# Reading a nanobody interface, trial by trial

The target, a flowering-plant U3 small nucleolar RNA-associated protein 6 N-terminal domain-containing protein: MADVVQYRLEKTLIELEDLERKGIFSRAELAEIVKKRRKFEYSLKRPSPLKQDYLTFIDYEKHLHQLRCLRARSIARELKESGTKKRLKKSVSDDAGILRILGIFRLAVMRFKGDIDLWFRYLEFCREHGHGRMKKV

The starting nanobody: QVQLAESGGGLVQPGGSLRLSCSASGGISSIEIVGWYRQAPGKQRELVASIYIRDSTITNYADSVKGRFTISRDNVEKRVYLEMNNLKPEDTAVYYCNALKSVTSYWGQGTQVTVSS

Structure prediction before any mutation:
């Protein structure tokens, strides 16, 4: 029987496979992403994870999101120049980077509830990238 | 494996300009994205600007710097620049060069930019 962590890992693999189908990441790159994400997830499962563990994970996911967006933009331009009507379909992977970062932020503020600076960073990220989407407690 | 070197930081009055430079060991041709990030004390590091090396027309800017900062690359020396104009006190931070070689990120040591009246 799969637990909640196992379901999240499986959903993540589906998103990564979509990115491979779109040509955004190679299989070798996906393997590295999975390895890094697993390492970060284990660091957060320790009895006393540090605030920095969450921030480092967030930084990593921000870099992946930036790379995904730029590669997707490049692919879209190539499809347009080839004269094909085919375009990248909107899919679960299109929003996944921002949603994943928001998820890590939520875990961080729940762990460090009294950290006002961390809450401010979370809310600013929501405002900048989530536009009217996420409201904190 | 990739070593980054930043230069061009310093102290400048509000309204002034600075040009940051980032170089990579072995040049930037093996790198896909170069980004400039900044971190003020007590704040999280934030993206300022980024450039796709294979097509330098693909750039992104933080809203707070649009129209004032320009990221570009050198065709010959394989450097990336951040031109910072009309600097404001809130631009004060350590600025870091970041290079994405595939999905692996490398960071420079940072260069201090201080904007003070």
């Amino acid at each position: 029987m799969a637990d909640v962590v196992q379901y999240r890992l499986e959903k993540t693999l589906i998103e990564l496979e979509d990115l491979e189908r779109k040509g955004i990441f190679s299989r070798a790159e996906l393997a590295e992403i999975v390895k890094k994400r697993r390492k970060f997830e284990y660091s957060l499962k320790r009895p006393s994870p540090l605030k920095q563990d969450y921030l480092t994970f967030i930084d990593y996911e921000k870099h992946l999101h930036q790379l995904r967006c730029l590669r997707a933009r490049s692919i879209a331009r190539e499809l347009k120049e080839s004269g094909t009507k085919k375009r990248l379909k909107k899919s679960v992977s299109d929003d996944a980077g921002i949603l994943r970062i928001l998820g890590i932020f939520r875990l961080a503020v729940m762990r460090f509830k009294g950290d006002i600076d961390l809450w401010f960073r979370y809310l600013e990220f929501c405002r900048e990238h989530g536009h009217g989407r996420m409201k904190k407690v | 494996q990739v070593q980054l070197a930043e230069s061009g930081g310093g102290l400048v009055q509000p309204g002034g300009s600075l040009r940051l430079s980032c170089s990579a060991s072995g040049g930037i041709s093996s790198i896909e994205i170069v980004g400039w990030y900044r971190q003020a004390p007590g704040k999280q590091r934030e993206l300022v600007a980024s450039i796709y090396i294979r097509d330098s027309t693909i750039t992104n800017y933080a809203d707070s710097v649009k129209g004032r900062f320009t990221i570009s690359r050198d065709n010959v020396e394989k450097r990336v620049y951040l031109e910072m104009n009309n600097l404001k006190p809130e631009d004060t931070a350590v600025y870091y060069c970041n290079a994405l070689k595939s999905v692996t990120s490398y960071w420079g040591q940072g260069t201090q930019v201080t904007v003070s009246s």

The site is mostly helical and spans target residues from Phe25 to Lys36 and from Asp59 to Glu78, plus a patch around Arg121. Numbering runs sequentially along each chain, not by an antibody scheme.

All structures here are computed, and the effect of each change is inferred from the predicted interface rather than measured. Each trial is compared with the parent sequence, the best design up to that point.

## Across the three CDRs

Does I33V+I58V+S102Y leave binding intact? Binder Ile33 (CDR1) rests on target Gln66, Leu67 and Leu70, Ile58 (CDR2) on target Arg73 and Ser74, and Ser102 (CDR3) hydrogen-bonds to target Glu29.

Yes, and predicted binding improves, so this becomes the parent sequence. Both valines touch target Leu70, while Tyr102 spreads over target Phe25, Glu29, Glu32 and Leu67. The ring's extra coverage may help, though its share cannot be separated from the valines'.

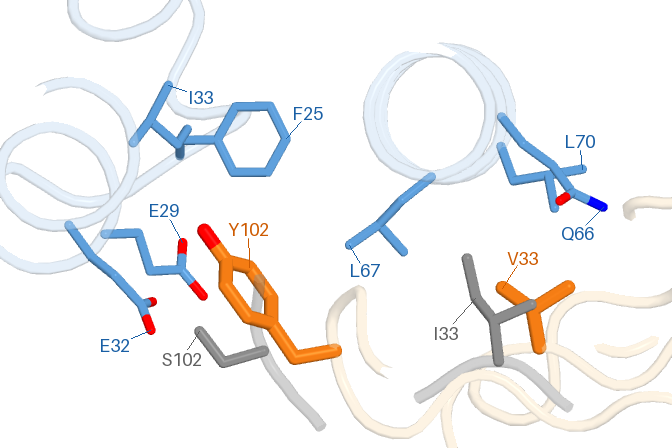
S102Y and I33V near target Phe25, Glu29, Leu67 and Leu70, with old side chains gray, new ones orange and target residues blue. Each close-up shows one of several predicted models, with close polar atoms joined by dashes; only those that persist from model to model count as bonds in the text.

Should E32D+Y52R+T57G go into the affinity-maturation round? Binder Glu32 (CDR1) forms a salt bridge with target Arg71. In CDR2, Tyr52 lies against target Leu70, Arg71 and Ser74, and Thr57 hydrogen-bonds to target Arg77.

No; it seems to undermine predicted binding severely, and the binder cannot be placed reliably. Arg52 may be repelled by target Arg71, and glycine has no hydroxyl to offer target Arg77.

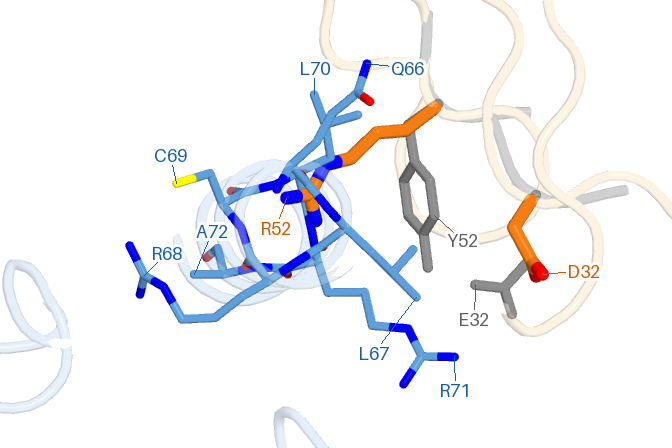
Y52R and E32D, laid onto the parent's pose, near target Leu67, Leu70 and Arg71.

Will I53L+T57S+L100I let the binder engage the target more strongly? Binder Ile53 (CDR2) has no lasting contact, Thr57 bonds to target Arg77, and Leu100 (CDR3) leans on target His63.

Yes, more strongly in the prediction, and all three changes carry forward. Leu53 also makes no lasting contact, Ser57 keeps the hydrogen bond, and Ile100 reaches target Leu67 as well as His63. Isoleucine's branching may fit this patch better. Binder Tyr102 also gains a bond to the backbone of target Ala28, while leaving Phe25 and Leu67.

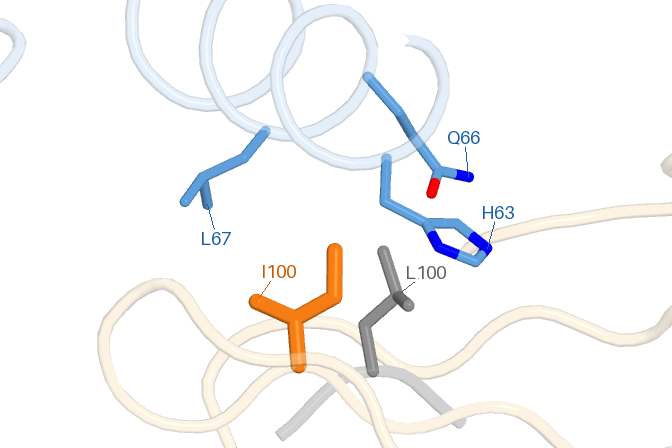
L100I beside target His63, Gln66 and Leu67.

## The His63 patch and the CDR2 contacts

True or false: E32D+S105P makes the nanobody a weaker binder. Binder Glu32 pairs with target Arg71 and touches Leu67, while Ser105 (CDR3) hydrogen-bonds to target His63.

False; it is predicted to be stronger and becomes the parent sequence. Asp32 keeps the salt bridge, though it too sits near the like-charged target Glu29. Pro105 settles against target Tyr60 and His63, and binder Asn98 now bonds to His63. Proline may add nonpolar contact while stiffening the loop. Asp32's presence here also points to the other two changes as the trouble in the second trial.

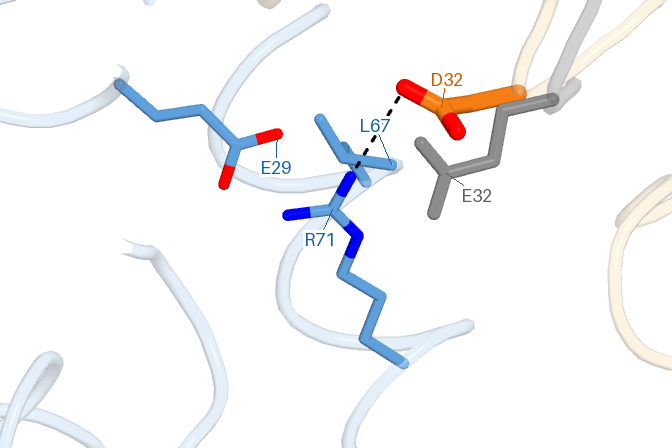
E32D among target Glu29, Leu67 and Arg71.

Does L53V+I100L+P105S leave binding intact? Binder Leu53 has no steady partner, Ile100 touches target His63 and Leu67, and Pro105 touches target Tyr60 and His63.

No, it greatly impairs modelled binding. Val53 finds no partner either, Leu100 and Ser105 touch only target His63, and binder Tyr37 and Asn98 lose hydrogen bonds. Undoing both CDR3 changes probably loosens this patch.

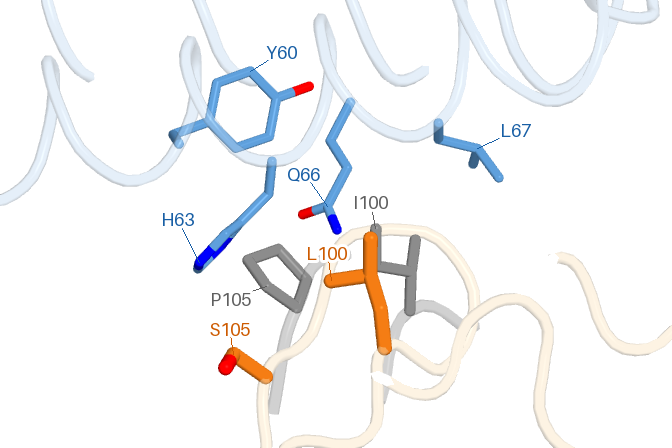
I100L and P105S beside target Tyr60, His63 and Leu67.

Should S57Y+V58A+P105R go into the affinity-maturation round? Binder Ser57 bonds to target Arg77, Val58 nestles among target Leu70, Arg73 and Ser74, and Pro105 covers target Tyr60 and His63.

No; expected binding falls sharply, with no dependable docked arrangement. Tyrosine may crowd the serine's site, alanine offers less nonpolar surface, and arginine puts a flexible charge where a compact ring sat. Any of these could be responsible.

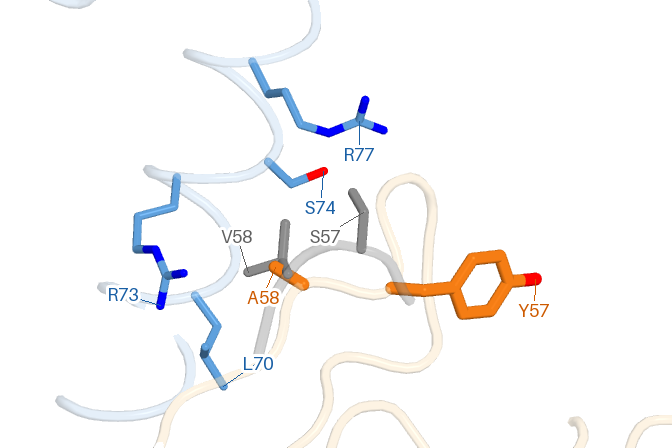
V58A and S57Y, laid onto the parent's pose, near target Leu70, Arg73, Ser74 and Arg77.

Will Y52E+I100N let the binder engage the target more strongly? Binder Tyr52 lies along target Leu70, Arg71 and Ser74 and hydrogen-bonds to Arg71, while Ile100 meets target His63 and Leu67.

No, far less strongly by prediction, and the binder's position becomes uncertain. Glutamate could in principle pair with target Arg71, but both changes strip nonpolar surface from beside target leucines, which probably matters more.

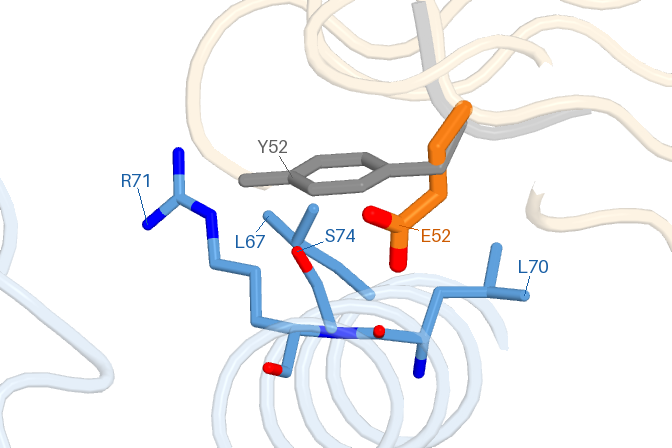
Y52E, laid onto the parent's pose, near target Leu67, Leu70, Arg71 and Ser74.

## The tip of CDR3 and its neighbors

True or false: Y102W+P105Q makes the nanobody a weaker binder. Binder Tyr102 bonds to the target's Ala28 backbone and rests on its Glu29 and Glu32, while Pro105 meets target Tyr60 and His63.

True; it is predicted to be much weaker. Trp102 reaches further, to target Phe25, Ile33, Leu64 and Leu67, and Gln105 hydrogen-bonds to target His63. Yet the Ala28 bond disappears, as do bonds from binder Tyr37 and Asn98, so the broader contact may come at the expense of fit.

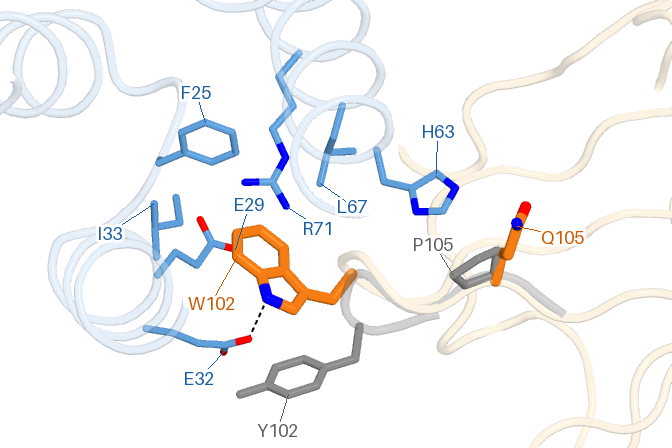
Y102W and P105Q, with the old binder laid onto the new pose, near target Phe25, Glu32, Ile33 and His63.

Does Y102H+V103F+P105S leave binding intact? Between binder Tyr102 and Pro105, whose partners are as above, Val103 tucks against target Phe25, Glu29, Glu32 and Ile33, its backbone bonded to target Tyr60.

No, computed binding is badly impaired. His102 only grazes target Glu32, and Ser105 leaves target Tyr60. Phe103 extends to target Leu64 and Leu67 but lacks the backbone bond, and its bulk may displace the loop.

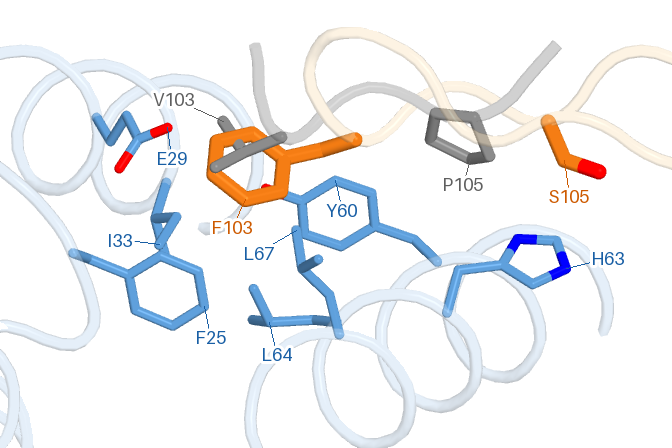
V103F and P105S near target Phe25, Ile33, Tyr60, His63 and Leu64.

Should Y102S+V103F go into the affinity-maturation round? Binder Tyr102 and Val103 share the target surface around Glu29 and Glu32.

No; it seems to cut predicted binding heavily, even with Pro105 retained. Ser102 makes no lasting contact. Phe103 again spreads widely, while binder Ile100 loses target Leu67 and Pro105 loses target Tyr60. A large ring at 103 apparently cannot substitute for the one at 102.

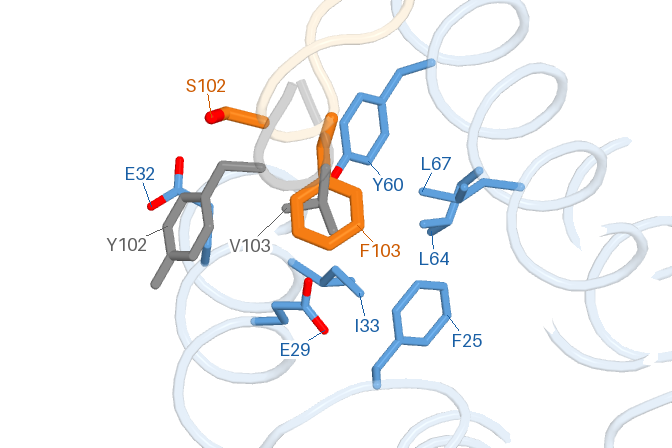
V103F and Y102S near target Phe25, Glu29, Ile33 and Tyr60.

Will Y52R+I100L+V103I let the binder engage the target more strongly? Binder Tyr52 bonds to target Arg71, Ile100 touches target His63 and Leu67, and Val103 sits by target Phe25 and Ile33.

No, far less strongly in the model, which finds no convincing complex. Arginine beside target Arg71 is again a suspect, so this says little about the milder CDR3 changes.

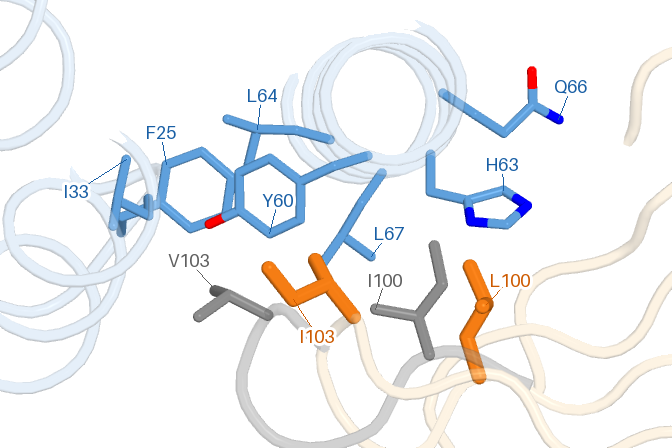
V103I and I100L near target Phe25, Ile33, His63 and Leu67.

True or false: V58G+T59Y+V103Q makes the nanobody a weaker binder. Binder Val58 touches target Leu70, Arg73 and Ser74, the backbone of Thr59 (CDR2) bonds to target Arg73, and Val103 meets target Phe25 and Ile33.

True; predicted binding is far weaker, and the docking is unresolved. Losing both valines plausibly weakens nonpolar contact at two separate patches.

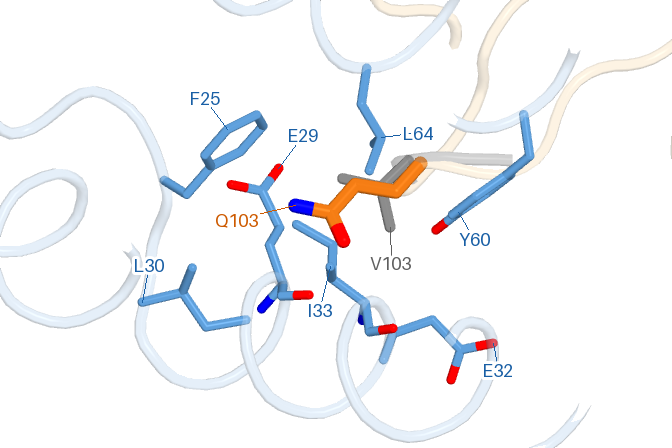
V103Q, laid onto the parent's pose, near target Phe25, Ile33, Tyr60 and Leu64.

Does D55Y+Y102L+T104Y leave binding intact? Binder Asp55 (CDR2) pairs with target Arg77 and bonds to Ser74, Tyr102 bonds to target Ala28, and Thr104 (CDR3) touches target Lys36.

No, expected binding drops steeply, leaving no trustworthy structure to inspect. The changes remove the charge facing target Arg77 and the hydroxyl at binder position 102, and either loss could matter.

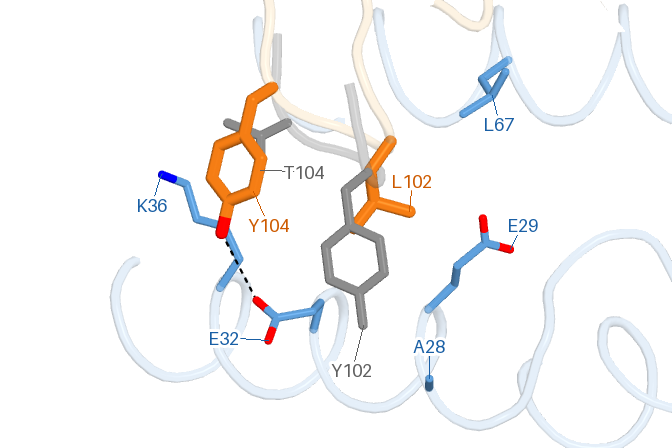
Y102L and T104Y near target Ala28, Glu29, Glu32 and Lys36.

## CDR2 and CDR3 along the helices

Should S50L+D55E+P105I go into the affinity-maturation round? Binder Ser50 (CDR2) just brushes target Gln66 and Leu70, Asp55 engages target Ser74 and Arg77, and Pro105 covers target Tyr60 and His63.

Optional; predicted binding seems about the same, and the parent sequence stays. Leu50 makes fuller contact with target Gln66 and Leu70. Glu55 keeps the salt bridge but loses target Ser74, and Ile105 keeps proline's partners. Preserving charge and nonpolar character may suffice, although gains and losses could be canceling.

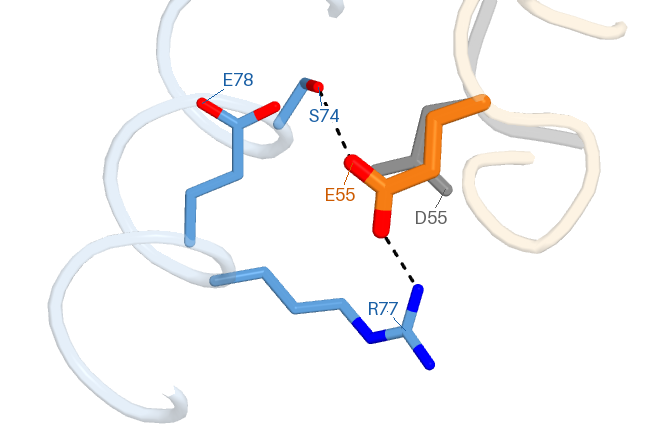
D55E beside target Ser74, Arg77 and Glu78.

Will Y52Q+N98Y+P105N let the binder engage the target more strongly? Binder Tyr52 lies on target Leu70 and Arg71, while Asn98 (CDR3) and Pro105 both meet target His63.

No, much less strongly by prediction, with no settled binding mode. Glutamine can hydrogen-bond but lacks tyrosine's flat face, and the other changes may disrupt the fit around target His63.

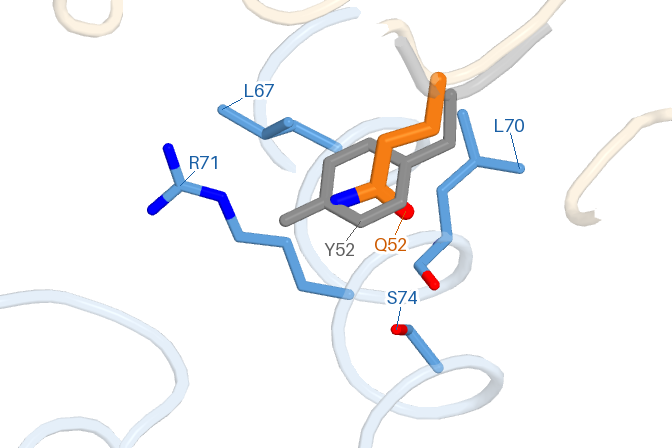
Y52Q, laid onto the parent's pose, near target Leu70, Arg71 and Ser74.

True or false: Y102F+V103Q makes the nanobody a weaker binder. Binder Tyr102 bonds to the target's Ala28 backbone, and Val103 contacts target Phe25 and Ile33.

True; it is predicted to be weaker. Phe102, lacking the hydroxyl, loses that bond and only skims target Glu29 and Lys36. Gln103 hydrogen-bonds to the target's Glu29 backbone and Tyr60 but leaves Phe25. These new bonds apparently do not repay the losses.

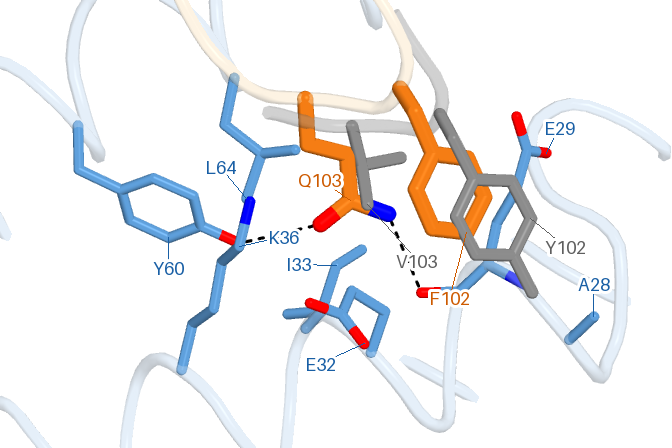
V103Q and Y102F near target Ala28, Glu29, Ile33 and Tyr60.

## The whole interface

The best design comes from the fourth trial and carries E32D+I33V+I53L+T57S+I58V+L100I+S102Y+S105P. Its interface is confidently modelled, and it is predicted to bind far better than the start.

Its sequence: QVQLAESGGGLVQPGGSLRLSCSASGGISSIDVVGWYRQAPGKQRELVASIYLRDSSVTNYADSVKGRFTISRDNVEKRVYLEMNNLKPEDTAVYYCNAIKYVTPYWGQGTQVTVSS

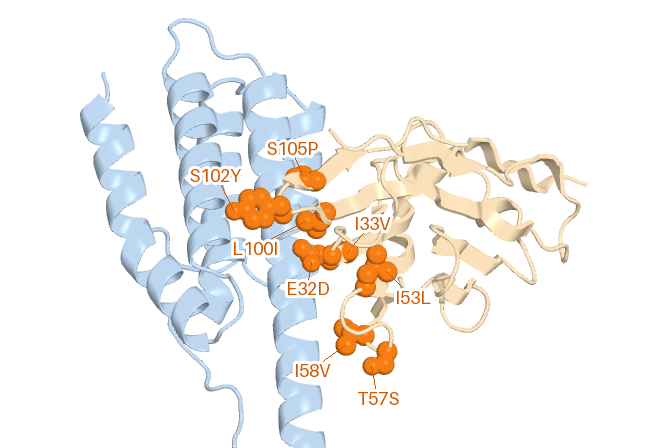
The final complex, with the target pale blue, the binder pale orange and side chains that differ from the start as orange spheres.

Every trial combines changes, so preferences at single positions remain inferences. In the binder's CDR3, the predictions favor tyrosine at 102 to reach the target's Ala28 backbone, and compact valine at 103 against target Phe25 and Ile33. Around target Tyr60, His63 and Leu67, they favor isoleucine at 100, a hydrogen-bonding asparagine at 98, and proline or perhaps isoleucine at 105.

Along the target's Leu70 to Arg77 stretch, they favor tyrosine at binder position 52, valines at 33 and 58, and a small hydroxyl side chain at 57. Acidic side chains at 32 and 55 suit target Arg71 and Arg77.

The predictions argue against charged or amide replacements for binder Tyr52, shrinking Val58, polar side chains at 100 or 105, and larger rings at 102 or 103. On this target, touching more residues does not by itself improve predicted binding.